Substitutions in an antibody Fv against a single-stranded DNA-binding protein

The starting design was an antibody Fv that sat across several strands and the adjoining loops of its target, the single-stranded DNA-binding protein from Erysipelotrichaceae. Every structure and binding effect described here was computed rather than measured.

Target: MNLVVLMGTLKVKPVLKESTQGNYYAEAKLEIERVGCESIKDEITITILNELAKEFVKEARENQMVAVKGMIHSDDGDYELIANKISFLS

Starting design: VH: EVQLVQSGAEVKKPGASVKVSCKASGYGLADAGLYWVRQAPGQGLEWIGEIKVYLGIINFNEKFKSRATLTVDTSTSTAYLELSSLRSEDTAVYYCARKGEHSYWGQGTLVTVSS VL: DIQMTQSPSSLSASVGDRVTITCKASQNVYDELAWFQQKPGKAPKGLIRSASRLVSGVPSRFSGSGSGTDFTLTISSLQPEDFATYYCQQSDDFPNTFGQGTKVEIK

Backbone model:
């Protein structure tokens, strides 16, 4: 099973990007409080694809809390979190 | 054993196109990314673009966006960089590379553009 | 484009010296910083990824540090095979720009 669930704050309003082939995507950095040590914040980058990216960028605001469900893709130890679902909590 | 093996050197005239291949062995490109870099003689490194087939993403340095094409043939595990409307300043060694915890670089392909 | 500025542009050193090369980004690139070694006529070789993580098979005398805009590559005890040109590269945003390079020469 490859499942990730994150809850964090968008520090910056994400920007919709267009690949040269016309596919849309976005990258967002989430600030996440570390479980058991809330004074520590991790920054996690997520990748959002296609129609989900369009919807996400349209709705997203700076300093908004979101919940993300997705998966981790690895390429020679280089990891990408790919979002499958995003819910706005604030 | 993972390797990136590139096609041989090319000599082109201004205005022509070149297509450089990069064959990956020991892994497949269907689930891996690849990027391209060039280096003019005696100069530094210049990022050209990247391709991630599994995400449907191709990104270019804007400098090359109108003239460059990146493709992958997943059945042969081969990536291609095509650059059109060549100029003398496109003379360089072209490299393919993979990001990650190992250093995977092709051996380089010299493309010479001269009249 | 994010500019990556390396210092120094070149240096002369002896075997056994401690060598430090710096790289400054024109904006925050977090830890998305890599270091490469290149010898004449050869492809670049990855040394450091994610600012401080050693690439597989790279000798432990190489280390990287820094985050944000200021990064350092250190060679703790220079060896004969370390005379090369070194490049930093950010991968935070496109284009994934390289520094101009630092040539390490034998004194």
């Amino acid at each position: 099973m490859n499942l990730v669930v994150l809850m964090g704050t968008l520090k910056v309003k994400p920007v919709l990007k267009e690949s040269t082939q016309g596919n849309y995507y976005a990258e967002a950095k989430l600030e996440i409080e570390r479980v058991g040590c809330e004074s520590i914040k991790d920054e996690i980058t997520i990748t959002i694809l296609n129609e989900l990216a369009k919807e996400f960028v349209k709705e997203a605001r700076e300093n908004q809390m979101v919940a993300v469900k997705g998966m981790i893709h690895s390429d020679d130890g280089d990891y990408e979190l790919i979002a499958n679902k995003i819910s706005f909590l604030s | 054993e993972v390797q990136l093996v590139q096609s041989g050197a090319e000599v082109k005239k201004p205005g022509a196109s070149v297509k450089v291949s990069c064959k990956a062995s020991g892994y497949g490109l269907a689930d891996a990314g690849l990027y391209w870099v060039r280096q003019a003689p005696g100069q530094g490194l210049e990022w050209i673009g990247e391709i991630k087939v599994y995400l449907g993403i191709i990104n270019f340095n804007e400098k090359f966006k109108s003239r460059a094409t990146l493709t992958v043939d997943t059945s042969t595990s081969t990536a291609y960089l095509e650059l059109s409307s060549l100029r003398s300043e496109d003379t360089a060694v072209y490299y393919c590379a993979r990001k990650g915890e190992h250093s995977y670089w092709g051996q380089g392909t010299l493309v010479t553009v001269s009249s | 484009d994010i500019q990556m500025t390396q210092s120094p542009s070149s240096l002369s050193a002896s075997v056994g010296d401690r060598v430090t090369i710096t790289c400054k980004a024109s904006q925050n690139v977090y830890d998305e910083l890599a270091w490469f070694q290149q010898k004449p006529g050869k492809a670049p070789k990855g040394l450091i990824r994610s600012a401080s993580r050693l690439v597989s098979g790279v000798p432990s005398r190489f280390s990287g540090s820094g985050s944000g805009t200021d990064f350092t590559l250190t060679i703790s005890s220079l060896q004969p095979e370390d005379f090369a040109t070194y490049y930093c590269q950010q991968s935070d945003d496109f284009p994934n720009t390289f520094g101009q390079g630092t040539k390490v020469e034998i004194k």

Numbering ran sequentially along each chain, with binder residues marked heavy or light. The heavy chain supplied most of the interface. Its second hypervariable loop, CDR-H2, stretched from target S19 and Y25 across to E80 and I82, while CDR-H1 met target H73 and CDR-H3 met the acidic turn from target D75 to D78. Light D92 and light D93 formed salt bridges with target K29 and K17, respectively.

As a variant of the starting design, heavy K52->R/E101->G was predicted to be a weaker binder. The arginine kept the salt bridge to target E80 and added one to E27, but the glycine gave up all steady contact with target D76 and G77. Heavy Y54, G56 and H102 lost hydrogen bonds too, so the losses probably outweighed the new bridge. The starting design remained the running best.

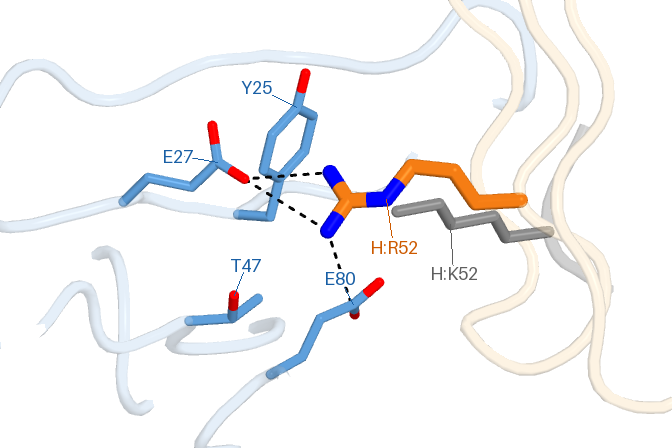
Heavy K52->R is shown near target Y25, E27 and E80, with the old side chain gray, the new one orange and target residues blue. The close-ups each come from a single predicted structure, whose polar contacts are dashed; some don't hold up in repeat predictions, and the text doesn't count them.

The heavy D31->Y/R98->K form was expected to grip the target about as tightly as the running best. The tyrosine kept only a backbone hydrogen bond to target H73, where aspartate had also packed and bonded through its side chain. Lysine preserved the salt bridge to target D75, and new packing there by heavy A32 may have offset the losses. Neither substitution was kept.

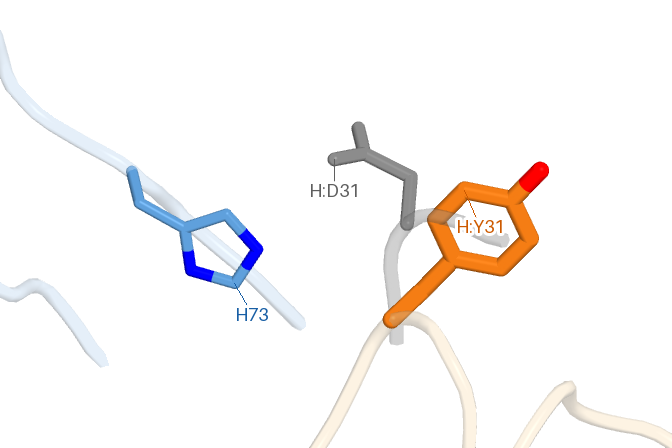
Heavy D31->Y is shown beside target H73.

For the mutant heavy Y54->F/light F94->P, predicted affinity went up. Removing the tyrosine hydroxyl cost a hydrogen bond to target E80, but the ring now lay against target M71 and I82 as well as H73. That largely nonpolar patch plausibly suited phenylalanine. Light position 94 only grazed the target before and after, though its contribution could not be separated. This mutant became the running best.

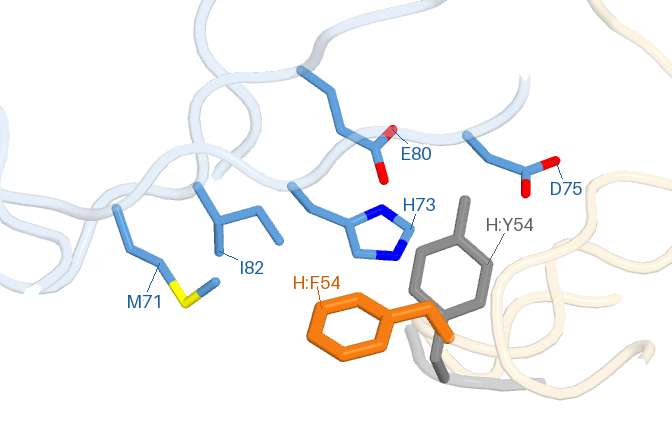
Heavy Y54->F is shown among target M71, H73, E80 and I82.

Built on that design, heavy K52->R/I57->L was modelled as a stronger binder. The lysine had by now been pairing with target E27 alone, whereas arginine, with its broad charged tip, bridged both E27 and E80. Leucine rested on target Y25 as isoleucine had. The extra bridge was a plausible explanation, though arginine had also made it in the earlier, weaker mutant. Both substitutions were carried forward.

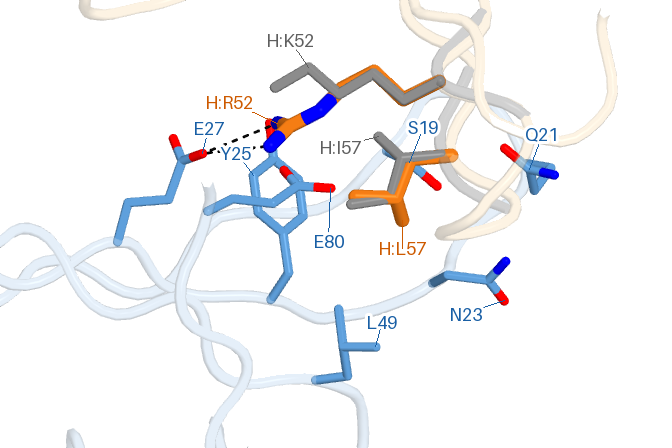
Heavy K52->R/I57->L is shown with target Y25, E27, L49 and E80.

The heavy G33->H/E101->G form was predicted to grip more tightly. Histidine, like the glycine it replaced, only brushed target D75. Heavy G101 lost the glutamate's packing but this time kept the backbone hydrogen bonds to target D76, and heavy N59 gained a bond to the backbone of target T20. Removing a negative charge beside an acidic turn may have helped, provided the backbone stayed attached. This pair joined the running best.

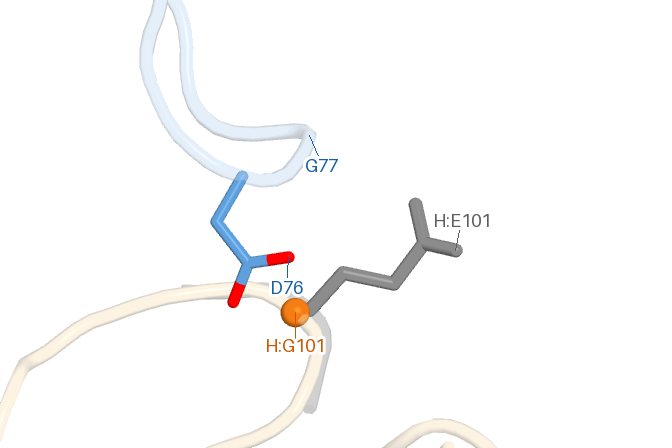
Heavy E101->G is shown beside target D76 and G77.

With heavy F54->W/light R49->E, computed affinity went down. Tryptophan covered the same target residues as phenylalanine, but the glutamate forfeited the arginine's salt bridge to target D78. Although light R53 took over that pairing, either the added acid or the bulkier ring could have been costly. The running best stood.

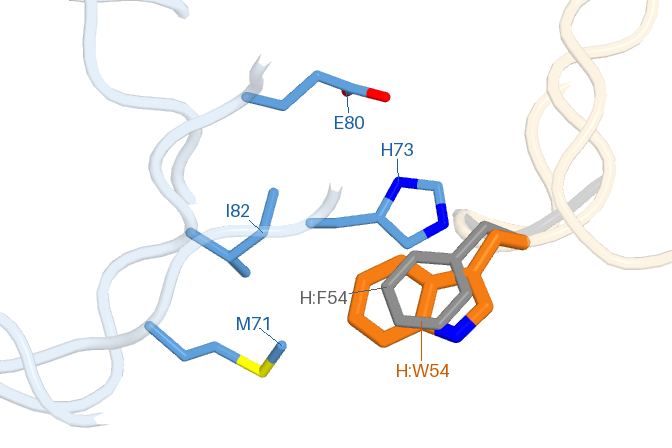
Heavy F54->W is shown against target M71, H73 and I82.

Heavy R98->Y/Y104->S was a weaker predicted binder than the running best and was set aside. The arginine's salt bridge to target D75 became a hydrogen bond from tyrosine, and serine lost a glancing contact with target D76. Heavy G101 also let go of target D76, suggesting a poorer hold on the acidic turn despite new contacts from heavy K99.

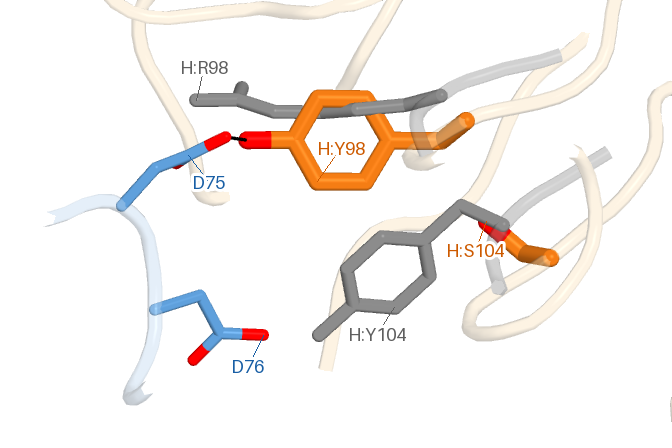
Heavy R98->Y/Y104->S is shown with target D75 and D76.

The heavy H33->R/G56->K form gripped about as tightly in the prediction. Arginine hardly reached target D75, much like histidine. Heavy position 56 added a hydrogen bond to target Q21 alongside that to N23, both through its backbone. Neither new charge found a salt-bridge partner, which may explain the even result, and neither was retained.

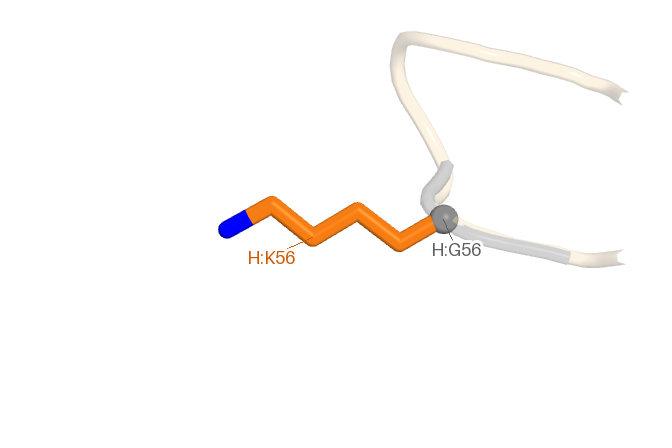
Heavy G56->K is shown with no target residue close enough to draw.

For heavy N59->A/Y104->P, predicted affinity fell sharply. The asparagine had packed against target S19 and hydrogen-bonded to Y25 and the T20 backbone, while alanine merely skimmed Y25. Proline made no steady contact and may have distorted CDR-H3, since heavy R98 switched from target D75 to D76. With two parts of the interface disturbed, neither substitution could take the blame alone, and both were dropped.

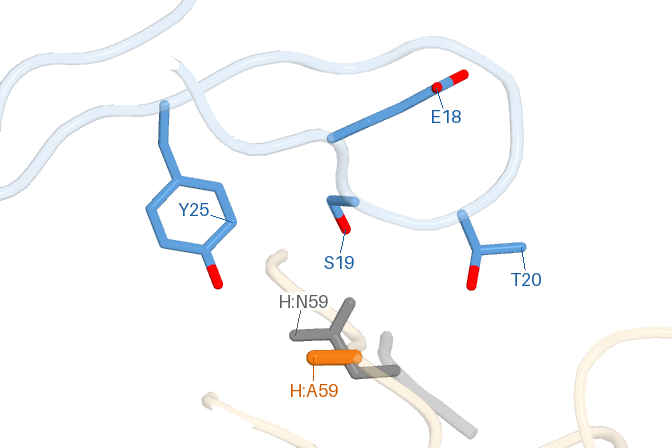
Heavy N59->A is shown near target S19, T20 and Y25.

As a variant of the running best, heavy L57->R/I58->K was computed to bind more weakly. Lysine preserved the isoleucine's contacts with target T20 and Q21. The new arginine stayed on target Y25 and paired with E27, but heavy R52 lost its own bridge to that glutamate. The two arginines seemed to compete for one partner, and the mutant went no further.

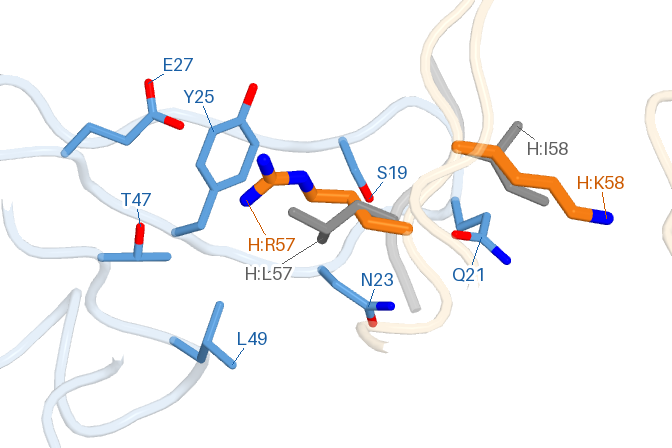
Heavy L57->R/I58->K is shown with target S19, Q21, Y25 and E27.

The heavy H102->N/Y104->A form was expected to hold the target about as tightly. Asparagine reproduced the histidine's hydrogen bonds and packing at target D76, and alanine removed only a marginal contact there. The ring at heavy position 104 therefore looked dispensable. The running best was unchanged.

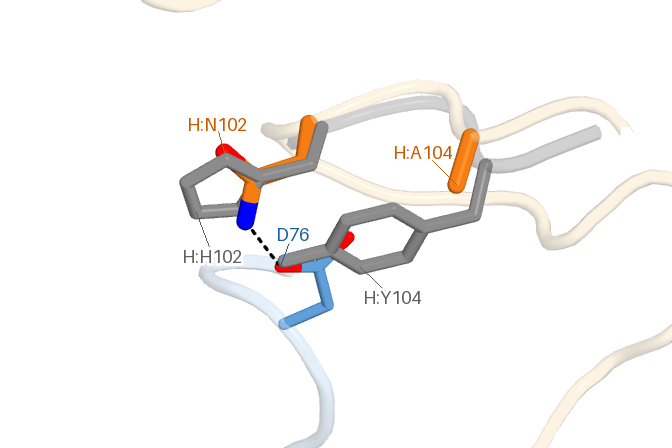
Heavy H102->N/Y104->A is shown beside target D76.

With heavy D31->W/F54->E, modelled affinity dropped. Glutamate made no steady contact where phenylalanine had covered target M71, H73 and I82, probably because a charge suited that patch poorly. Tryptophan moved onto those same residues and bonded to target H73 through its backbone, but the pair still fell short and was discarded.

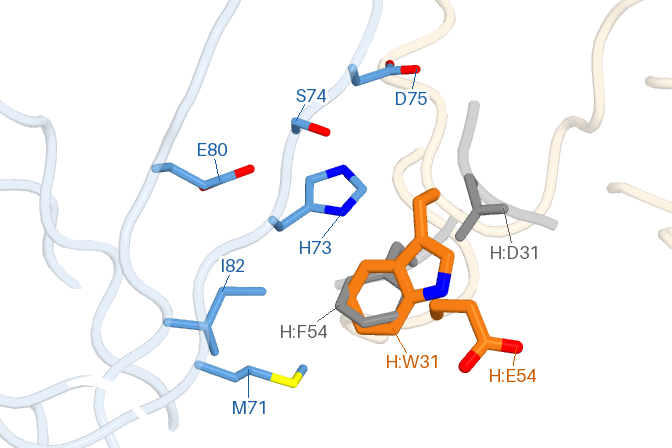
Heavy D31->W/F54->E is shown among target M71, H73, D75 and I82.

Heavy D31->N/F54->Y was predicted to be a weaker binder than the running best. Both positions kept their packing, but asparagine lacked the aspartate's hydrogen bond to target H73, and heavy L55 slipped off target E80. The missing bond or the restored hydroxyl might have been responsible, and neither substitution was adopted.

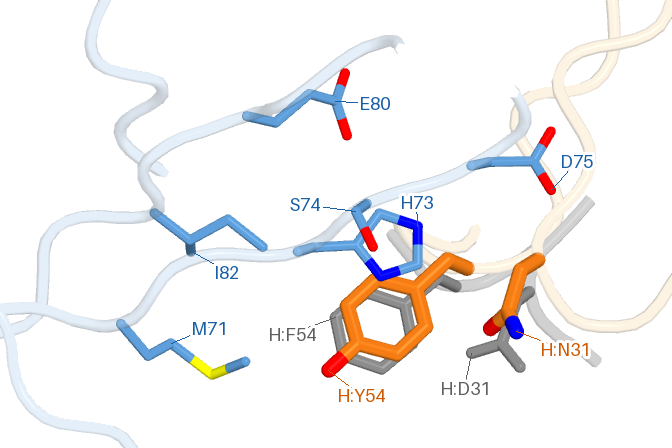
Heavy D31->N/F54->Y is shown with target M71, H73, D75 and I82.

The heavy D31->Y/light R53->D form was computed to grip less tightly and was left behind. Tyrosine lay against target H73 and D75 without the aspartate's hydrogen bond. The light-chain substitution ended a faint contact with target G77 and reversed a charge near the acidic turn, where repulsion was a possible cost.

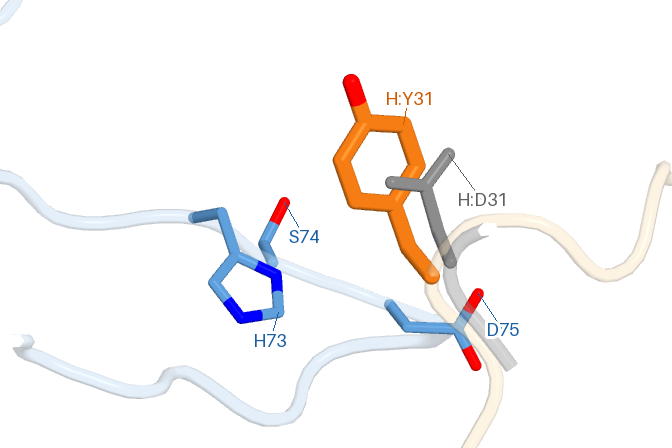
Heavy D31->Y is shown near target H73, S74 and D75.

For heavy D31->H/R98->K, predicted affinity was down. Histidine kept a hydrogen bond to target H73 but lost the packing on D75, while lysine bridged both target D75 and D76. These mixed changes did not clearly explain the result, and the running best stayed in place.

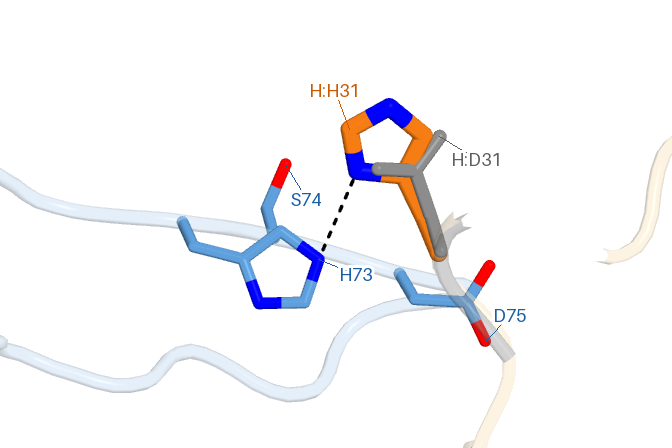
Heavy D31->H is shown near target H73, S74 and D75.

The overall best design thus carried heavy G33->H/K52->R/Y54->F/I57->L/E101->G and light F94->P, and it was predicted to bind far better than the start.

Final design: VH: EVQLVQSGAEVKKPGASVKVSCKASGYGLADAHLYWVRQAPGQGLEWIGEIRVFLGLINFNEKFKSRATLTVDTSTSTAYLELSSLRSEDTAVYYCARKGGHSYWGQGTLVTVSS VL: DIQMTQSPSSLSASVGDRVTITCKASQNVYDELAWFQQKPGKAPKGLIRSASRLVSGVPSRFSGSGSGTDFTLTISSLQPEDFATYYCQQSDDPPNTFGQGTKVEIK

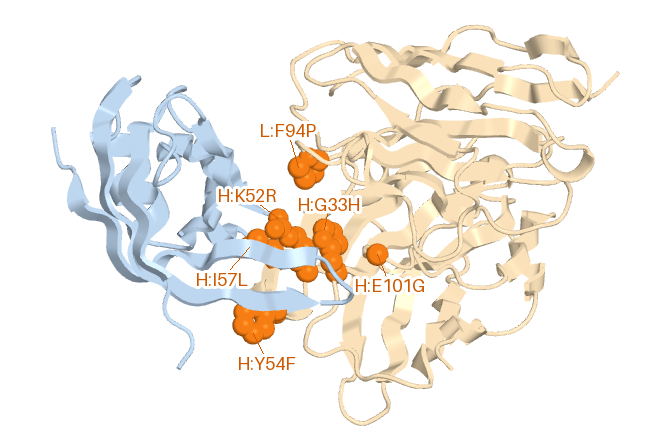
The final complex is shown with the target pale blue, the binder pale orange and the side chains that differ from the start as orange spheres.

What the predictions favored against this target was a nonpolar contact surrounded by matched charges and hydrogen bonds, although paired substitutions left each position's share uncertain. In CDR-H2, that meant phenylalanine at heavy 54 on target M71, H73 and I82, arginine at heavy 52 between target E27 and E80, leucine at heavy 57 on target Y25, and asparagine at heavy 59 bonding to target T20 and Y25. No mutant that replaced the aspartate at heavy 31, facing target H73, came out ahead.

At the acidic turn, the predictions favored positive charges at heavy 98 and light 49, glycine at heavy 101 as long as its backbone held target D76, and a hydrogen-bonding histidine or asparagine at heavy 102. Acidic light E32 and light D93 complemented target K29 and K17. The predictions went against mutants that added acid near the turn or the nonpolar patch, removed the charge facing target D75, or set a second arginine against target E27, and most strongly against the one that stripped heavy N59 of its bonds while placing proline at heavy 104.